The binder covers a largely helical patch of a bacterial MSMEG_0570 family protein, together with an adjoining loop. The helices offer alanines and other nonpolar side chains, with charged residues nearby, while the loop carries a serine, a proline and two glutamates.

Target sequence: MPEVDFRIRWPDGSEETCYSPSTAIRTYLSAGTSYPLRDFMDRSLAGLDLAAQRVEAKYGFRCTSADAQAARLTARAAEFSPEETIKCLSMT

Starting antibody Fv: VH: QVQLVQSGAEVKKPGASVKVSCKAFGYTFTTYAIHWVRQAPGQGLEWVGWIYNKHGVTKYAQKFQGRVTMTRDTSISTAYMELSRLRSDDTAVYYCARKRLFGTGEGVSWGQGTMVTVSS VL: DIQMTQSPSSVSASVGDRVTIACQASQYISMSLNWYQQRPGKAPQLLIYKASSLKSGVPSRFSGSGSGTDFTLTINSLQPEDFATYYCQQDYRLPYTFGGGTKLEIK

Predicted structure:
């Protein structure tokens, strides 16, 4: 499955590159779009969970990198208000 | 029906630890957070901390940092709160409440509460 | 942490009265404000979320208003079942903090 990197900008202006093991995330996020953090987290966690499910269905084991990415996003997001803005800068 | 069932009342001495359980029914446990809130007799509500069930990410109120541990067992849809080095002012009813990660308050559901009494 | 100041701490009222409860946040919380009702010996129950949205099944005599830092719960035409303690709670930023409560008692 094609992997996807997506780059984000947190409400404090910091940026990071996030990983999805499949293209499932493209259904949930759009490059160049700003989201309320609440909405971004709903979308990104759903997309990463779907990506992890697709890997498990195909290979018989749960994708630990999708789950690790989801945990990192969750821990980082807890530092901000759900009403603050996060931007998906790019997807490659 | 969404339901949270907590473990029974506990009586502890100062310095002991207590572990309260919160078993979830009627929804997908892993896609929600469990918040822990306490209420001393005759007092208001105080947020203790939060765990996101799918990944085990936690945050604790500063006052409890170093004394509280929140865990979960996704195989039995159960969250736990352990409070150590108990003192008399930890006497309270401890509630678990589910809420969507970063969701509004609309989806919140509460357990029945667990009385923890700390006395000499 | 965001402190929530609730007033009054208690209210004495009769069935049929209108009651107003205030809640003030120590800093901006947008509309991320919930109102709970708690009866003695029971867990809190959500009445209002997002400052003004009624939870499904909550009677229309309950209403909420406000944004930013100043919020109000209003109960029109009090009923016997409304005598309880009411809490505001912000869910804008962790830790999610509560107001001190308002006990509504029968006169």
């Amino acid at each position: 499955m094609p992997e996807v990197d997506f780059r984000i900008r947190w409400p404090d202006g910091s940026e990071e590159t996030c990983y999805s093991p499949s293209t499932a995330i493209r259904t949930y996020l759009s490059a160049g779009t700003s989201y309320p953090l609440r909405d971004f987290m709903d979308r990104s966690l759903a997309g990463l969970d779907l990506a992890a499910q697709r890997v498990e269905a195909k290979y018989g084991f749960r994708c630990t990198s999708a789950d690790a990415q989801a945990a990192r996003l969750t821990a980082r997001a807890a530092e901000f208000s759900p009403e603050e803005t996060i931007k998906c800068l790019s997807m490659t | 029906q969404v339901q949270l069932v907590q473990s029974g009342a506990e009586v502890k001495k100062p310095g002991a630890s207590v572990k309260v359980s919160c078993k979830a029914f009627g929804y997908t446990f892993t896609t929600y957070a469990i918040h822990w809130v306490r209420q001393a007799p005759g007092q208001g509500l105080e947020w203790v901390g939060w765990i996101y069930n799918k990944h085990g990410v936690t945050k604790y109120a500063q006052k409890f940092q170093g004394r509280v541990t929140m865990t979960r067992d996704t195989s039995i849809s159960t969250a736990y709160m352990e409070l150590s080095r108990l003192r008399s002012d930890d006497t309270a009813v401890y509630y678990c409440a589910r809420k969507r990660l970063f969701g509004t308050g609309e989806g919140v559901s509460w357990g029945q509460g667990t009385m923890v009494t700390v006395s000499s | 942490d965001i402190q929530m100041t609730q007033s009054p701490s208690s209210v004495s009222a009769s069935v049929g009265d209108r009651v107003t409860i205030a809640c003030q946040a120590s800093q901006y919380i947008s509309m991320s404000l919930n109102w709970y009702q708690q009866r003695p010996g029971k867990a809190p129950q959500l009445l209002i979320y997002k400052a003004s949205s009624l939870k499904s099944g909550v009677p229309s005599r309950f209403s909420g208003s406000g944004s930013g830092t100043d919020f109000t719960l209003t109960i029109n035409s009090l009923q016997p079942e409304d005598f309880a303690t009411y809490y505001c709670q912000q869910d804008y930023r962790l830790p999610y903090t509560f107001g001190g409560g308002t006990k509504l008692e029968i006169k």

Every gain, loss or tie below is a computed estimate rather than a measurement, as is every structure. Binder residues are marked VH or VL and numbered sequentially along each chain; unmarked residues belong to the target. Each candidate is made from, and compared with, the working design, meaning the best so far.

## Candidate 1: VH 55

What does VH H55Y, a larger aromatic side chain in CDR-H2, do?

Result: The edit is computed to be favorable and enters the working design. Histidine lay against D67, A70 and A71. Tyrosine keeps both alanines and trades D67 for L45, while VH K59 gains a hydrogen bond to the A75 backbone. The longer side chain may cover this mostly nonpolar patch better.

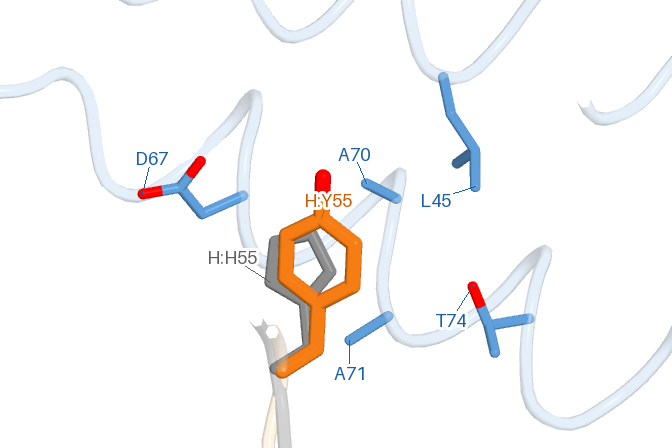
VH H55Y near L45, D67, A70 and A71, with the old side chain gray, the new one orange and target residues blue. Only one of the repeated predictions is pictured each time, with dashes for its possible hydrogen bonds; a bond that most other predictions lack is treated as absent in the text.

## Candidate 2: VH 102 and VL 92

How does VH F102V + VL Y92P, which removes a ring from each CDR3, fare?

Result: It underperforms badly in silico and is dropped. Phenylalanine contacted M41, A77, A78 and P82 and made a backbone hydrogen bond to R38; tyrosine rested on S81. The candidate cannot be placed reliably on the target. Valine may be too short, or proline may distort its loop.

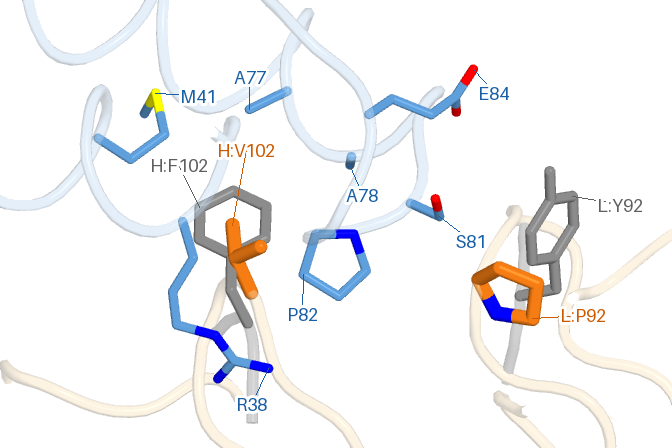
VH F102V + VL Y92P with target R38, M41, A77, A78, S81 and P82.

## Candidate 3: VH 52

Does removing a CDR-H2 hydroxyl with VH Y52F matter?

Result: The edit is computed to be neutral, so tyrosine stays. Either ring lies against T74, suggesting that the hydroxyl adds little.

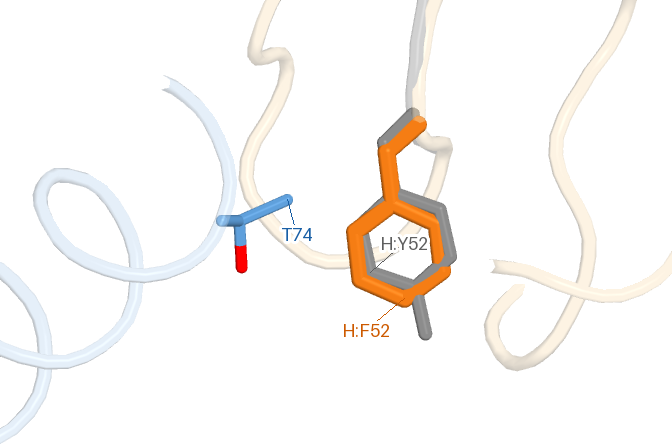
VH Y52F beside target T74.

## Candidate 4: VH 102 and VL 92

What about leucine and arginine in the CDR3 loops, VH F102L + VL Y92R?

Result: The pair runs about level with the working design and is not kept. Leucine retains M41, A77, P82 and the backbone bond to R38, loses A78, and adds packing with L37 and R38. Arginine exchanges tyrosine's packing on S81 for a backbone hydrogen bond there and a salt bridge to E83. Leucine seems a workable hydrophobic substitute, although the two edits could offset each other.

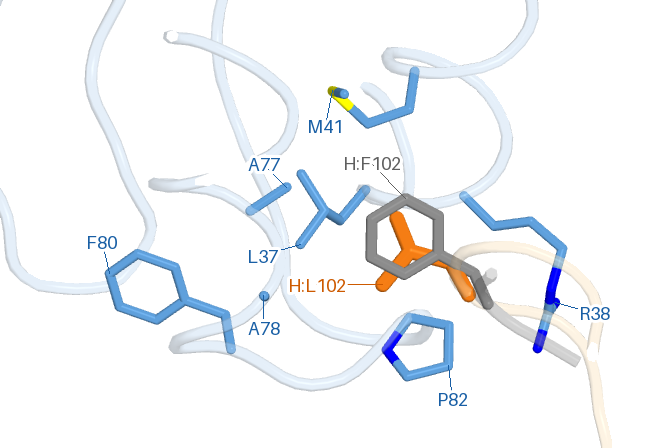
VH F102L among target L37, R38, M41, A77, A78 and P82.

## Candidate 5: VH 57 and VL 50

VH V57K + VL K50N adds a lysine to one CDR2 and removes one from the other. What follows?

Result: The pair is computed to be strongly unfavorable and is discarded. Valine sat against A71, T74 and A75, whereas VL K50 only grazed E83. No dependable binding geometry emerges. A long, charged side chain plausibly fits poorly in valine's snug site, but that edit is not tested alone.

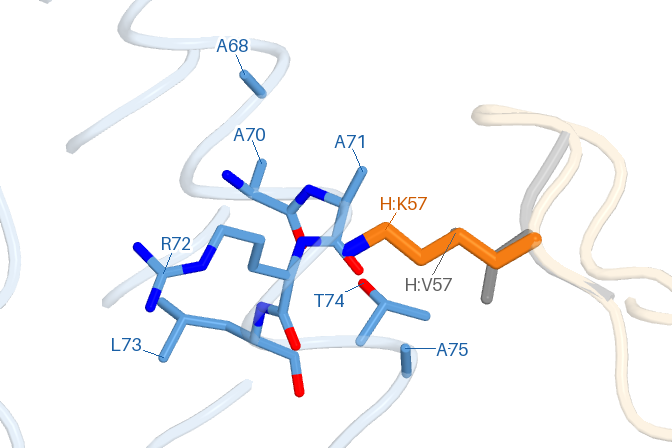
VH V57K, laid onto the earlier design's pose, near target A71, T74 and A75.

## Candidate 6: VH 100 and VL 92

Where does VH R100K + VL Y92N stand?

Result: It outperforms the working design in silico, and both edits carry forward. Neither residue at VH 100 makes steady target contact. Asparagine replaces tyrosine's packing on S81 with glancing contacts from F80 to E83. VH F102 gains packing with L37 and R38, and VH K59 loses its bond to A75. These contacts do not clearly explain the gain.

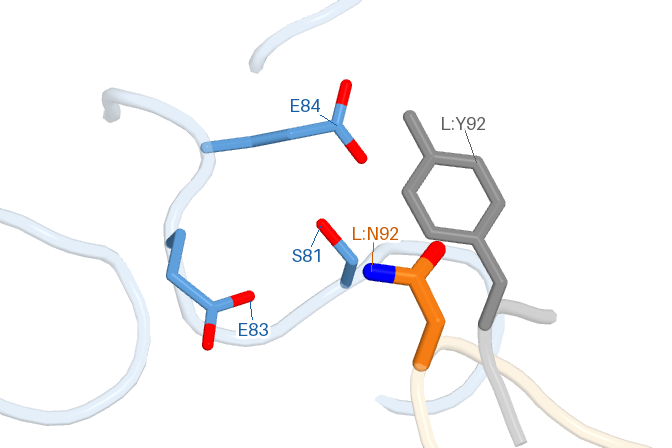
VL Y92N beside target S81, E83 and E84.

## Candidate 7: VL 32

What happens when VL S32R puts a long, positive side chain in CDR-L1?

Result: The edit is computed to be favorable and is adopted. Serine scarcely reached E83; arginine lies along P82 and E83 and forms a salt bridge with the latter. Reach and complementary charge probably both help. Meanwhile, VH Y55 picks up L45, and VH F102 trades L37 and R38 for A78.

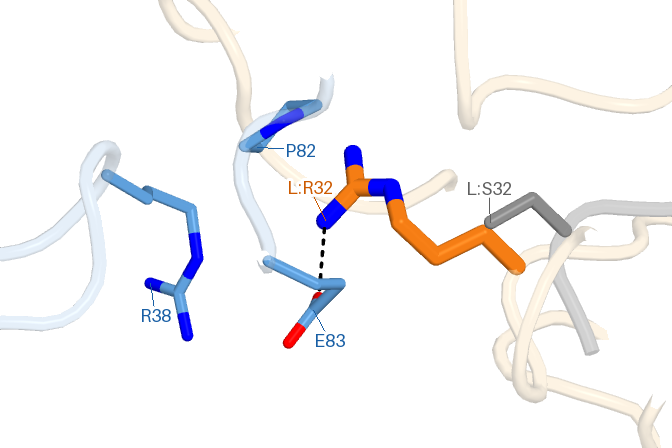
VL S32R with target R38, P82 and E83.

## Candidate 8: VH 57 and VL 93

How does the design respond to VH V57D + VL R93F?

Result: This candidate underperforms by a wide margin in silico and is set aside. Valine contacted A71, T74 and A75. Arginine hydrogen-bonded to the E79 backbone, leaned on F80 and formed a salt bridge with E84. The new complex is too uncertain to read, but either edit could hurt: aspartate brings charge to a largely nonpolar site, and phenylalanine cannot make arginine's polar bonds.

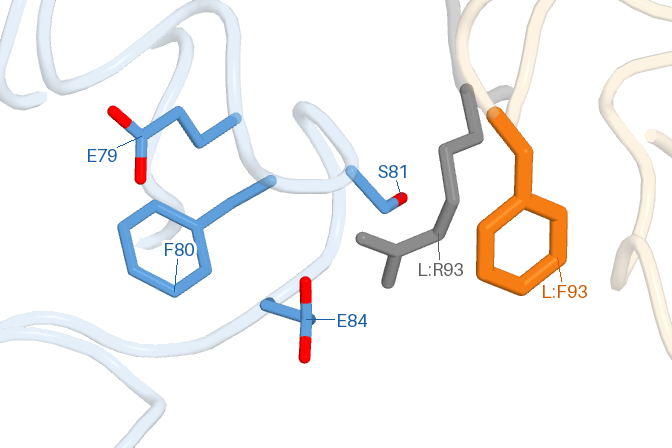
VL R93F, laid onto the earlier design's pose, near target E79, F80, S81 and E84.

## Candidate 9: VH 50 and VL 96

What is the effect of two smaller side chains, VH W50Y + VL Y96N?

Result: The pair is computed to be unfavorable, and neither edit stays. Tryptophan rested on A78, while its replacement only brushes T74 and A78. Asparagine gives up a faint contact with P82. The salt bridge from VL R32 to E83 also disappears, so the larger residues may help seat the wider interface.

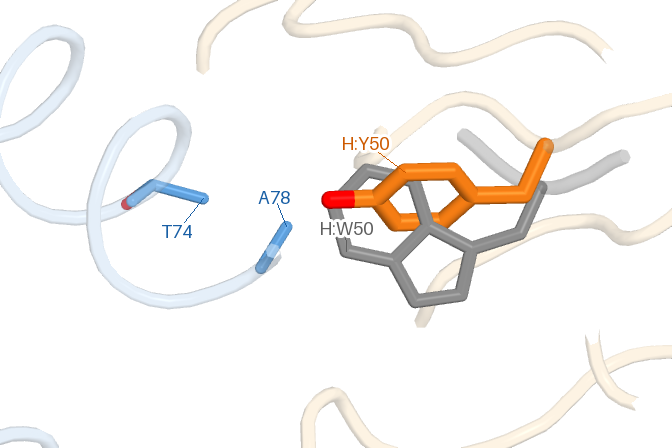
VH W50Y beside target T74 and A78.

## Candidate 10: VL 91 and VL 92

What do neighboring tyrosines in CDR-L3, VL D91Y + VL N92Y, bring?

Result: The computed effect is strongly unfavorable, and the working design stands. VL 91 loses its light touch on P82. VL N92 by now makes both a backbone and a side-chain hydrogen bond to S81; tyrosine keeps the first and substitutes packing for the second. Farther away, VH K54 loses its salt bridge to D49. The added bulk may disturb how the Fv sits.

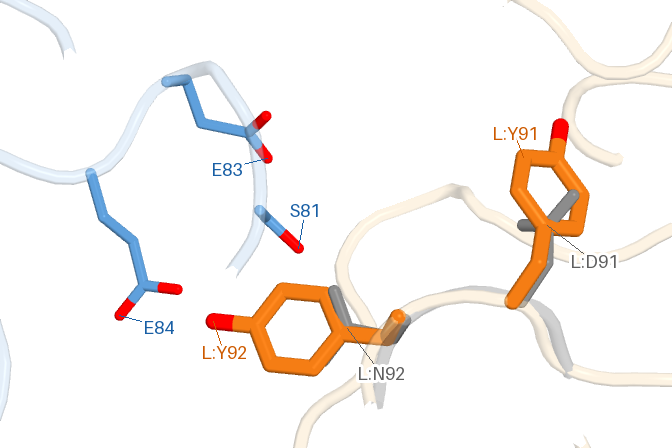
VL D91Y + VL N92Y near target S81, E83 and E84, with the old binder laid onto the new pose.

## Candidate 11: VH 55

How does the double ring of VH Y55W compare?

Result: Tryptophan underperforms tyrosine in silico and is not kept. It retains D67, A70 and A71 but contacts T74 instead of L45. VH V57 and VH L101 both lose T74, suggesting that the broader ring displaces its neighbors.

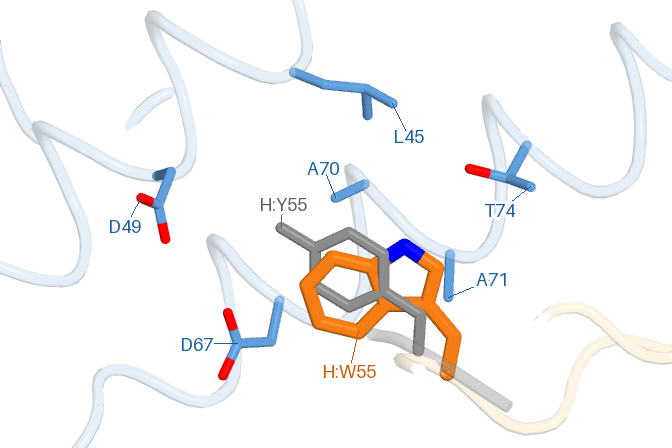
VH Y55W among target L45, D67, A70, A71 and T74.

## Candidate 12: VL 30

What does another CDR-L1 arginine, VL S30R, contribute?

Result: The computed standing is essentially unchanged, so serine remains. Serine only skimmed E83, whereas arginine lies against it and hydrogen-bonds to S81, without a salt bridge. Extra contacts need not improve a design.

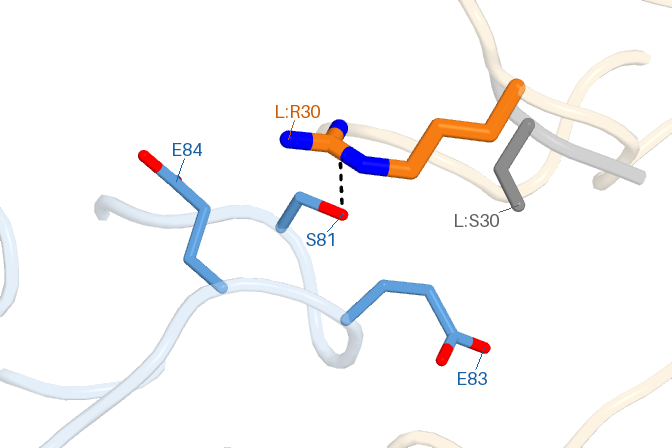
VL S30R with target S81, E83 and E84.

## Candidate 13: VH 55 and VL 93

What comes of shortening two contact residues with VH Y55I + VL R93N?

Result: The pair underperforms severely in silico and is dropped. The binder shifts on the target. Isoleucine meets A75 instead of tyrosine's L45, D67, A70 and A71, and asparagine rests on E83 instead of engaging E79, F80 and E84. VH K54 also loses D49. Both original side chains may act as anchors, though their shares cannot be separated.

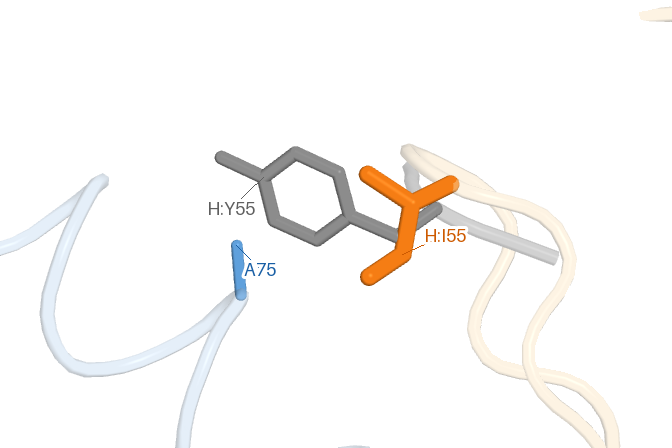
VH Y55I near target A75, with the old binder laid onto the new pose.

## Candidate 14: VH 59

Does VH K59Y, exchanging charge for a ring in CDR-H2, change anything?

Result: It roughly ties in silico and is not adopted. Lysine grazed A78 and E79, and tyrosine grazes only A78, as fits a peripheral position. VH Y55 loses L45 without evident cost, so that contact alone is probably not decisive.

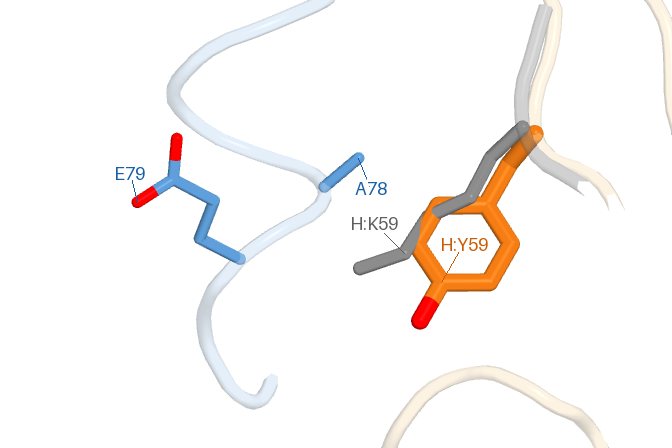
VH K59Y beside target A78 and E79.

## Candidate 15: VL 32

How does histidine do in CDR-L1, as VL R32H?

Result: The edit is computed to be unfavorable, and arginine stays. Histidine still contacts P82 and E83, but a hydrogen bond replaces the salt bridge. Several VH contacts also rearrange, including a new salt bridge from VH K59 to E79. Since serine also trails arginine, a positive charge that reaches E83 is the likely advantage.

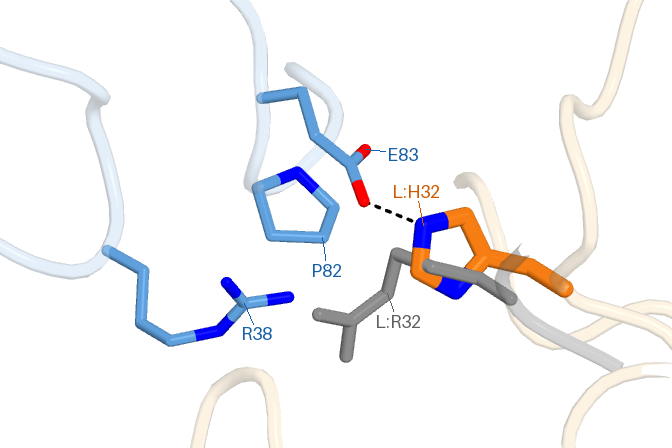
VL R32H with target R38, P82 and E83.

## The resulting design

The best design is candidate 7, carrying VH H55Y + VH R100K + VL S32R + VL Y92N. It far outperforms the start in silico, and its interface is predicted with confidence.

Final sequence: VH: QVQLVQSGAEVKKPGASVKVSCKAFGYTFTTYAIHWVRQAPGQGLEWVGWIYNKYGVTKYAQKFQGRVTMTRDTSISTAYMELSRLRSDDTAVYYCARKKLFGTGEGVSWGQGTMVTVSS VL: DIQMTQSPSSVSASVGDRVTIACQASQYISMRLNWYQQRPGKAPQLLIYKASSLKSGVPSRFSGSGSGTDFTLTINSLQPEDFATYYCQQDNRLPYTFGGGTKLEIK

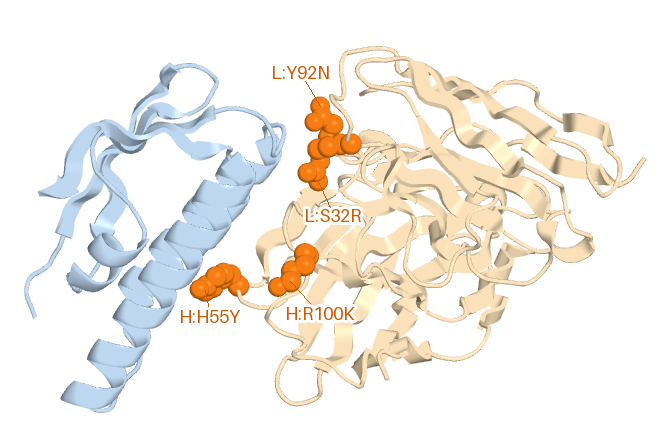
The whole final complex, with the target pale blue, the binder pale orange and side chains that differ from the start as orange spheres.

On the helices, the predictions favor nonpolar side chains of suitable size. Tyrosine is preferred to histidine or tryptophan at VH 55, while either tyrosine or phenylalanine serves at VH 52. Paired edits point, less firmly, to tryptophan at VH 50, a compact hydrophobe at VH 57 and a sizeable one at VH 102. VH L101, VL L94 and the salt bridge from VH K54 to D49 complete this face in the model, although none is edited.

At the acidic loop, the predictions favor arginine at VL 32 for E83 and, on paired evidence, arginine at VL 93 for E84 and asparagine at VL 92 for S81. The changes to avoid, each seen only within a pair, are charge at VH 57, valine at VH 102, isoleucine at VH 55, proline at VL 92, twin tyrosines at VL 91 and VL 92, and loss of VL R93.